The binder covers a helical face of the zinc finger DksA/TraR C4-type domain-containing protein from Streptomyces pristinaespiralis, along with an adjoining loop. Small hydrophobic side chains line this face, bordered by acidic and basic ones. The binder is a nanobody, and both chains are numbered sequentially.

Target: MSLDAARSDSLPERLTAHEVGQRLQHERNSRLTQLEAIEQEGNDAPRELMIAQKTSIRRVLAEIDAAFVRLEAGGYGLCEECRRPIPVERLEILPYARCCVGCQRRTS

Starting nanobody: EVQLVESGGGLVQTGDSLRLSCAASGSTSGITVMAWFRQAPGKQRELVARVDFDGTTHYADFAKVRFTISRDTAKQTVYLQMSSLRPEDTAVYYCAVGSVGRAYWGQGTQVTVSS

Folding the sequences together gives this model.
Amino acid sequence: MSLDAARSDSLPERLTAHEVGQRLQHERNSRLTQLEAIEQEGNDAPRELMIAQKTSIRRVLAEIDAAFVRLEAGGYGLCEECRRPIPVERLEILPYARCCVGCQRRTS
Amino acid sequence: EVQLVESGGGLVQTGDSLRLSCAASGSTSGITVMAWFRQAPGKQRELVARVDFDGTTHYADFAKVRFTISRDTAKQTVYLQMSSLRPEDTAVYYCAVGSVGRAYWGQGTQVTVSS
């Protein structure tokens, strides 16, 4: 599937698919750095705490990968629950957001 | 690189059940999410369901009651069990995976539900 054809249908005008991909990759790299730091400190922490920290980071990595899937599907930027556009300001801060604020509160 | 092979689509009648399968091969150790999307004629592709590496699932509203996503980690295969099918479920269903900051897609499998 072509990234260009899949990405343009739902993107806000001030965000391109390339810019979103770069922001997602940045978030991904940040989480990989966090995992590396935990592994370097792992001998001093209880095993259960280390597992919980790594699991939490891996969940964010899964959300980032899911956002890459949405970017290619042509649905990036649309709330998965209500299908309305996610505000661009939210996507600029949280590029892997899957829901608008209202729907995020309802799924908690 | 991840390769995806979908199967299980077809023509069925209203009320029938159908199980879609998608087998992942290649560099599968980095897969964090597996998902099903669908696209009906003239509509945008939409999420049906996804399952994360830890088994956490998420469903679109239309799928929450009638569809079940599951993953066989040993086979690196994701399934979509569809029950009580309706004509509005007619679409091409696509398997997708997220892995190492990339998305991979299957070729799609047609599901057609007649009255």

All structures here are modeled, so every effect on binding is a prediction rather than a measurement. Each mutant is built on and compared with the template, the best design so far.

## Mutant 1: CDR3

Applied to the starting template, p.Val100Gly is predicted to favor binding. Valine rests against target Arg28, whereas glycine only grazes Arg28 and Asp65. The valine contact seems dispensable, though its loss does not explain the gain. This mutant becomes the template.

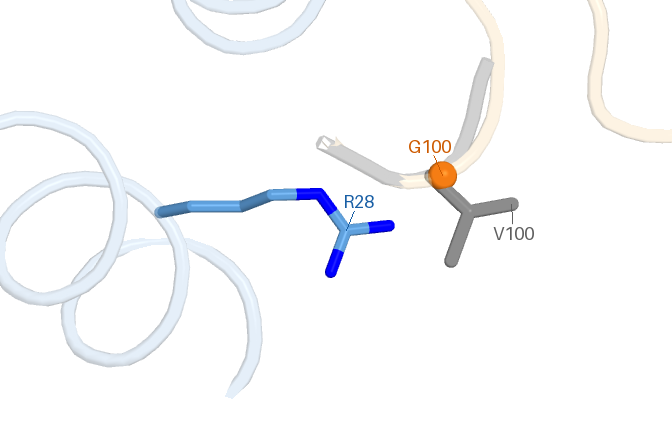
p.Val100Gly near target Arg28, with the old side chain gray, the new one orange and target residues blue. Dashes in these pictures mark polar contacts in a single prediction; the text goes by what most predictions agree on, which may be fewer bonds.

## Mutant 2: CDR2 and CDR3

With p.Arg50Tyr+p.Gly100Pro in place, the target is expected to be engaged far worse. No reliable pose emerges. Tyrosine cannot reproduce Arg50's salt bridge to target Glu80, and proline restricts the CDR3 backbone; either could be responsible.

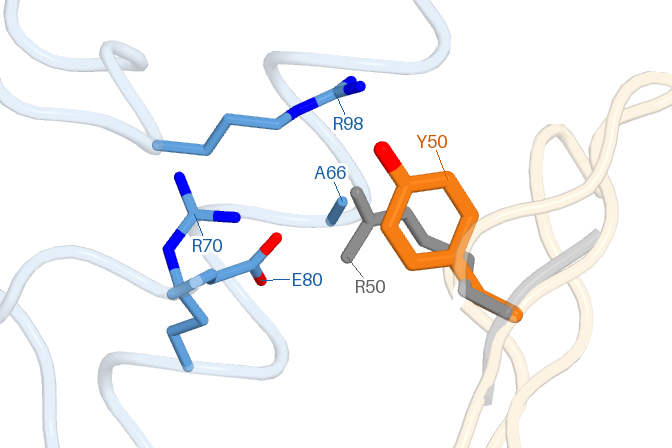
p.Arg50Tyr, superposed on the template, with target Ala66, Arg70, Glu80 and Arg98.

## Mutant 3: CDR1 and CDR3

Per the model, p.Val33Phe+p.Arg102Lys probably enhances recognition. Phe33 keeps valine's contacts with target Asp65 and Ala66 and reaches Val69, while Lys102 gives up arginine's marginal touch on Asp65. Framework Asp61 gains a backbone hydrogen bond to target Glu81, although some packing is lost elsewhere. A ring covering more hydrophobic helix surface is a plausible cause, but it is not tested alone. Both mutations enter the template.

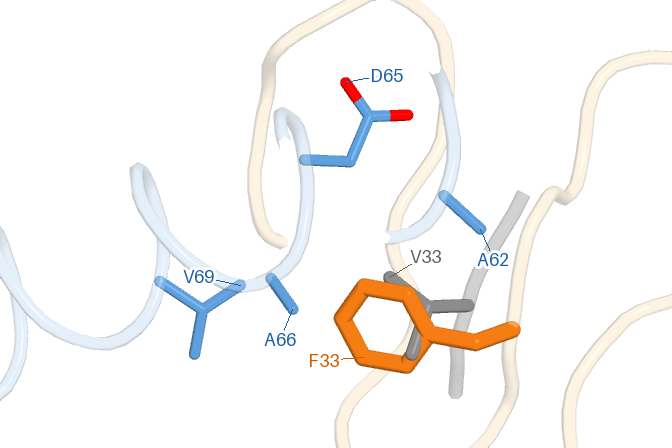
p.Val33Phe beside target Ala62, Asp65, Ala66 and Val69.

## Mutant 4: CDR2 and CDR3

After p.Arg50Asn+p.Gly101Trp, the modeled binder holds on more loosely. In the template, Arg50 pairs with target Glu63 and Glu80, and Gly101's backbone hydrogen-bonds to target Asp65. The mutant docks differently, with Asn50 making no lasting contact and Trp101 lying against target Ala37, Ile38 and Glu41.

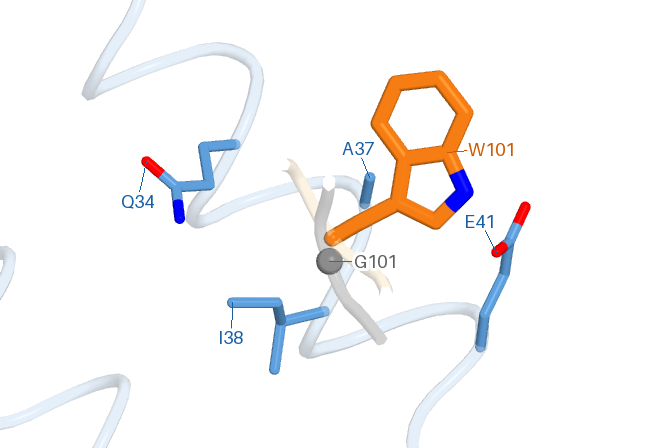
p.Gly101Trp, with the binders superposed, near target Gln34, Ala37, Ile38 and Glu41.

## Mutant 5: CDR2

If p.Phe53Leu is applied, predicted binding goes down. Phe53 lies against target Arg58 and Arg59, while leucine finds no stable contact. A flat aromatic ring probably suits these long, cationic side chains better than a branched aliphatic group.

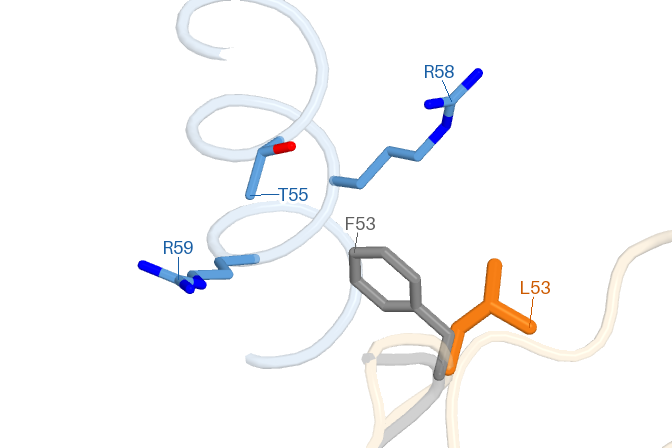
p.Phe53Leu beside target Thr55, Arg58 and Arg59.

## Mutant 6: CDR2 and CDR3

Applied to the template, p.Phe53Ile+p.Gly101Glu strongly disfavors binding in the model. The binder has no convincing placement. Isoleucine removes the ring from the target's arginines, and glutamate adds negative charge where glycine bonds to target Asp65, so both may contribute.

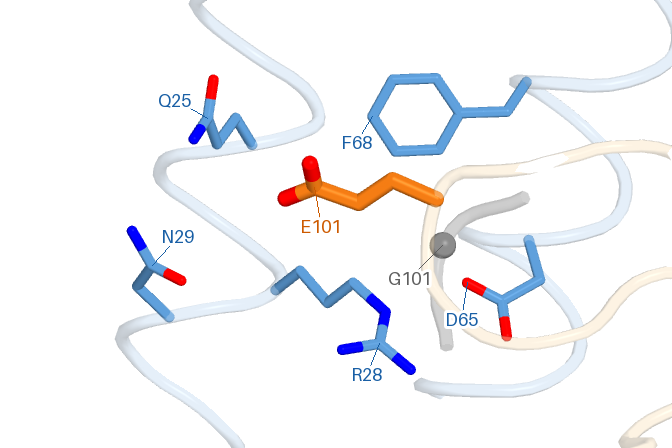
p.Gly101Glu with target Gln25, Arg28, Asn29, Asp65 and Phe68.

## Mutant 7: CDR2

With p.Asp54Ile+p.Tyr59Leu in place, predicted engagement is worse. Ile54 still touches target Arg59 but cannot form aspartate's salt bridge, and the binder's Leu59 loses tyrosine's faint contact with target Glu81. The links from binder Arg50 to target Glu63 and binder His58 to target Arg98 also go, suggesting a wider loosening of CDR2.

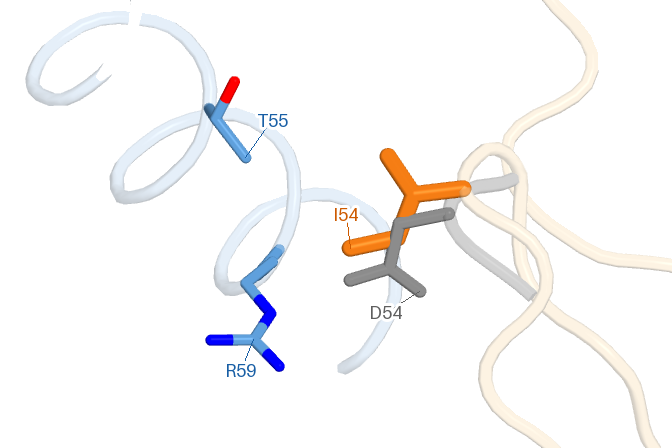
p.Asp54Ile beside target Thr55 and Arg59.

## Mutant 8: CDR2

Per the model, p.Phe53Asp probably impairs recognition. An acid might seem a natural partner for target Arg58 and Arg59, yet it forms no persistent contact in place of the ring's packing. Together with leucine, this suggests that the position depends on a broad aromatic surface.

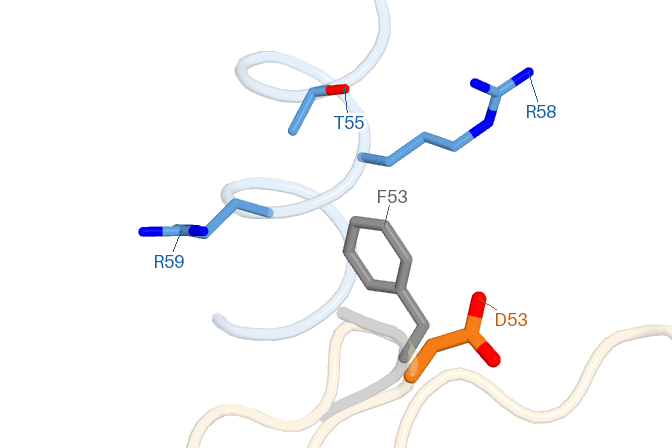
p.Phe53Asp beside target Thr55, Arg58 and Arg59.

## Mutant 9: CDR2 and CDR3

After p.Asp54Gln+p.Ala103Tyr, the binder is expected to hold on far more loosely. Its pose is unresolved. Glutamine removes the charge facing target Arg59, and tyrosine may crowd the spot where alanine meets target Val69.

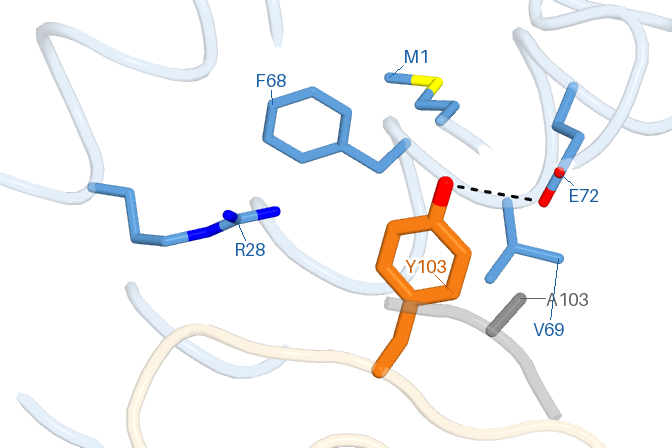
p.Ala103Tyr with target Met1, Arg28, Phe68, Val69 and Glu72.

## Mutant 10: CDR3

If p.Gly100Glu is applied, computed binding stays about flat. Like glycine, glutamate merely brushes target Arg28 and Asp65, forming no salt bridge. The position apparently has room for a longer side chain but gains nothing from this one, and the template keeps glycine.

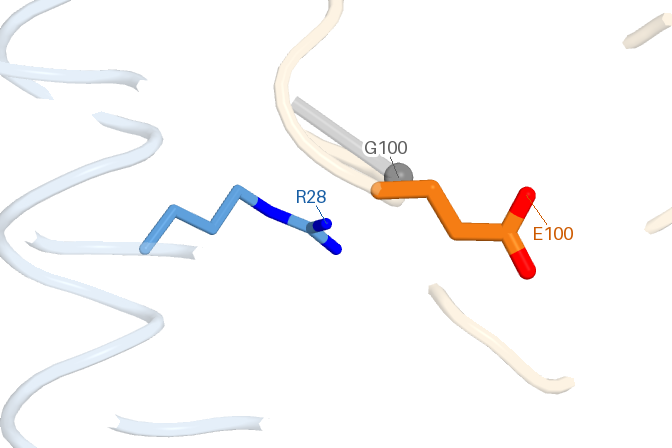
p.Gly100Glu near target Arg28.

## Mutant 11: CDR2 and CDR3

Applied to the template, p.Asp54Tyr+p.Gly101Asn is predicted to disfavor binding heavily. Tyr54 trades the salt bridge with target Arg59 for packing against Thr55 and Arg58. Asn101 exchanges the backbone bond to target Asp65 for a hydrogen bond to Gln25 and contact with Phe68. Binder Phe53 also slips off target Arg59, and the new contacts seem a poor substitute.

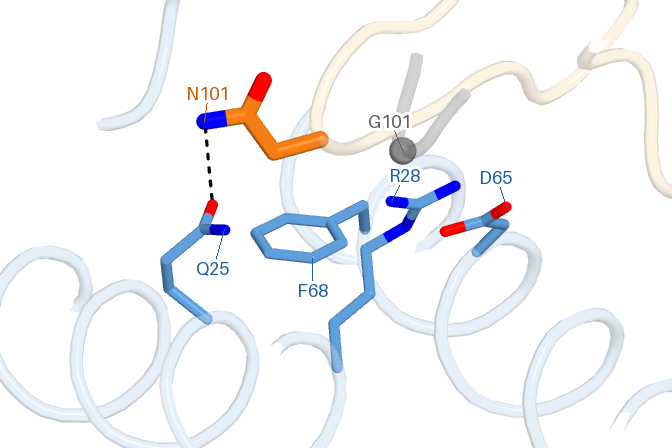
p.Gly101Asn with target Gln25, Arg28, Asp65 and Phe68.

## Mutant 12: CDR1 and CDR3

With p.Thr32Phe+p.Gly101Ser in place, modeled engagement is much worse. Thr32 normally sits against target Ala62 and, like Gly101, hydrogen-bonds to Asp65. Here the binder shifts, taking Phe32 to target Arg31 and Val60 and leaving Ser101 with only glancing contacts. Bonds to target Glu80 and Glu81 also break, suggesting that the grip around Asp65 helps position the whole binder.

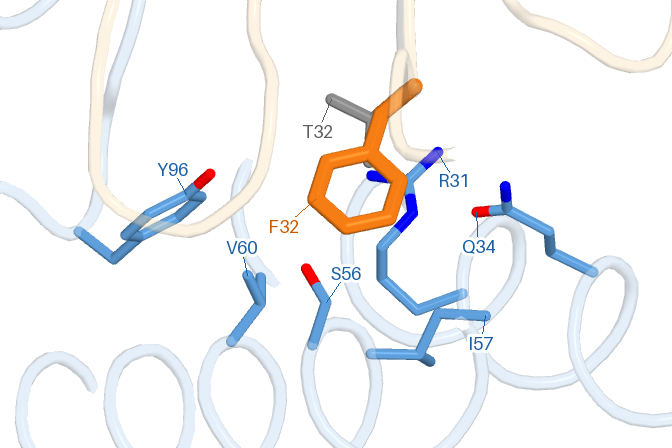
p.Thr32Phe, with the binders superposed, near target Arg31, Gln34, Ser56, Ile57, Val60 and Tyr96.

## Mutant 13: CDR2 and CDR3

Per the model, p.Asp54Ala+p.Gly101Ala probably impairs recognition severely. Ala101 preserves the backbone bond to target Asp65 and adds contact with Phe68, but Ala54 scarcely reaches target Arg59, and binder Arg50 loses target Glu63. The missing salt bridges are the more visible explanation, though a cost from Ala101 cannot be excluded.

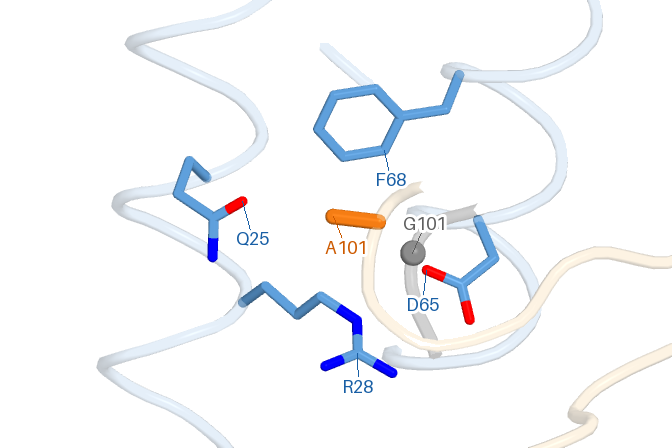
p.Gly101Ala with target Gln25, Arg28, Asp65 and Phe68.

## Mutant 14: CDR3

After p.Gly100Gln+p.Ala103Val, the predicted hold is far looser. Gln100 remains as peripheral as glycine, while Val103 extends alanine's contact with target Val69 to Phe68. Farther away, binder Leu47 and Arg50 lose target Glu80, and binder Asp61 loses its backbone bond to Glu81. Since similarly sized glutamate is tolerated at 100, I suspect that valine's bulk unseats the binder.

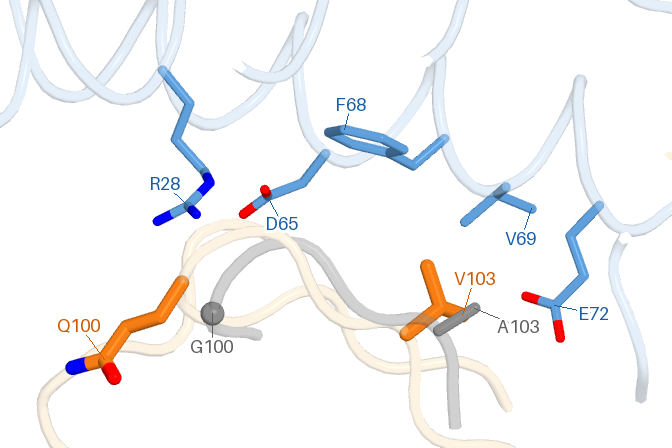
p.Gly100Gln+p.Ala103Val with target Arg28, Asp65, Phe68, Val69 and Glu72.

## Mutant 15: CDR2

If p.Arg50Met+p.Asp54Gln is applied, expected binding drops sharply. The model settles on no dependable pose. Both replacements are neutral, removing the charges that pair with target Glu63, Glu80 and Arg59. Any relief of repulsion between Arg50 and target Arg70 and Arg98 seems insufficient to compensate.

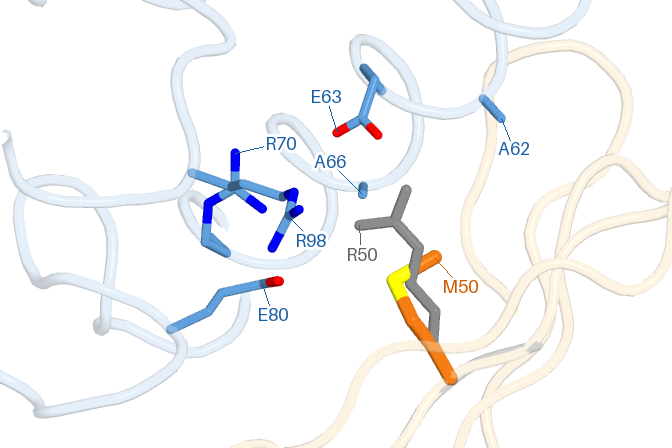
p.Arg50Met, superposed on the template, with target Ala62, Glu63, Ala66, Arg70, Glu80 and Arg98.

## Mutant 16: CDR2 and CDR3

Applied to the template, p.His58Tyr+p.Ala103Gly favors binding in the model. Tyr58 keeps histidine's packing against target Arg98 but hydrogen-bonds to Glu63 instead of Arg98. Gly103 gives up contact with target Val69 and gains a backbone hydrogen bond to Glu72, perhaps because it can approach more closely. Either change could supply the gain, and both join the template.

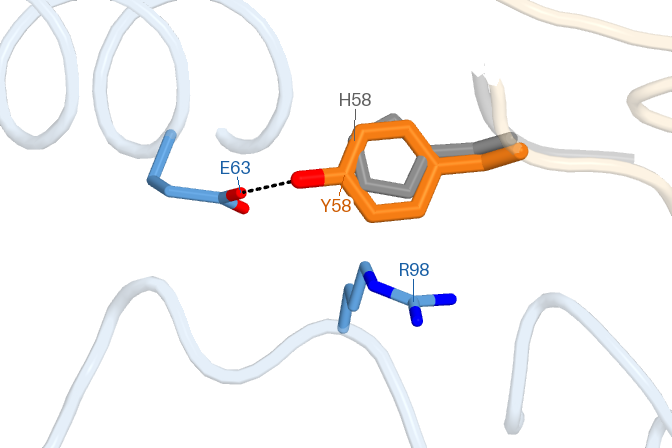
p.His58Tyr beside target Glu63 and Arg98.

## Mutant 17: CDR3

With p.Gly98Arg+p.Gly101Asp in place, the target is predicted to be engaged far worse. In the template, Gly98 skims target Asp65 and Val69, and Gly101 bonds to Asp65. The mutant adopts another pose, pairing its Arg98 with target Glu27 and its Asp101 with target Arg59. These salt bridges apparently cannot make up for leaving the original site.

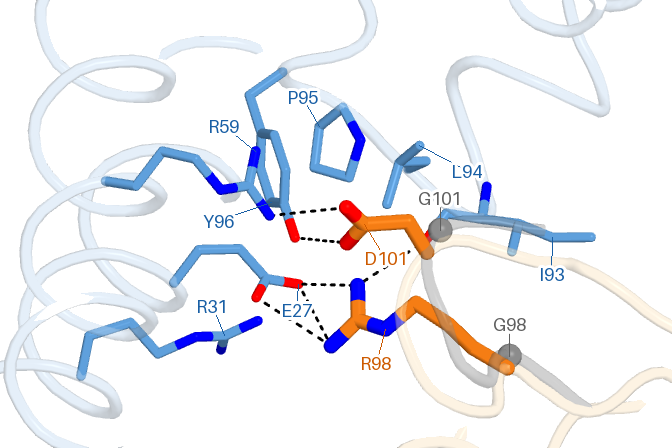
p.Gly98Arg+p.Gly101Asp, with the binders superposed, near target Glu27, Arg31, Arg59, Ile93, Leu94, Pro95 and Tyr96.

## The resulting design

The best design is mutant 16, carrying p.Val33Phe+p.His58Tyr+p.Val100Gly+p.Arg102Lys+p.Ala103Gly. Its interface is confidently modeled, and its predicted binding is far better than that of the starting nanobody.

Final nanobody: EVQLVESGGGLVQTGDSLRLSCAASGSTSGITFMAWFRQAPGKQRELVARVDFDGTTYYADFAKVRFTISRDTAKQTVYLQMSSLRPEDTAVYYCAVGSGGKGYWGQGTQVTVSS

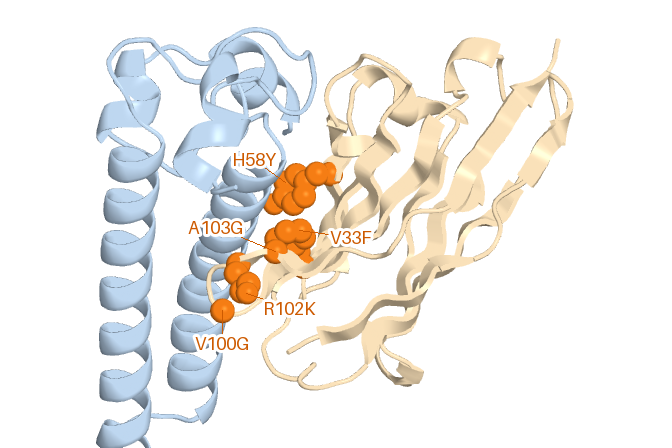
The whole final complex, with the target pale blue, the binder pale orange and side chains that differ from the start as orange spheres.

## What the target wants

Along the helix, the predictions favor aromatic cover: binder Phe33 over target Ala66 and Val69, Trp105 over Val69 and Ala73, and Phe53 against Arg58 and Arg59. Phe53 has the most direct support, since replacing it alone with leucine or aspartate lowers predicted binding.

Around that patch, they favor matched polar groups. Binder Arg50 pairs with target Glu63 and Glu80, Asp54 with Arg59, and Lys64 with Glu81. Binder Thr32 hydrogen-bonds to target Asp65, Tyr58 to Glu63, and the Asp61 backbone to Glu81.

In CDR3, they favor glycine at 101 and 103, whose backbones bond to target Asp65 and Glu72, while position 100 accepts glycine or glutamate. The changes to avoid are losing the ring at 53, neutralizing 50 or 54, and enlarging 32, 98, 101 or 103, although all but the first rest on paired mutations. Extra local contacts bring no predicted benefit in these mutants when they come at the expense of the established network.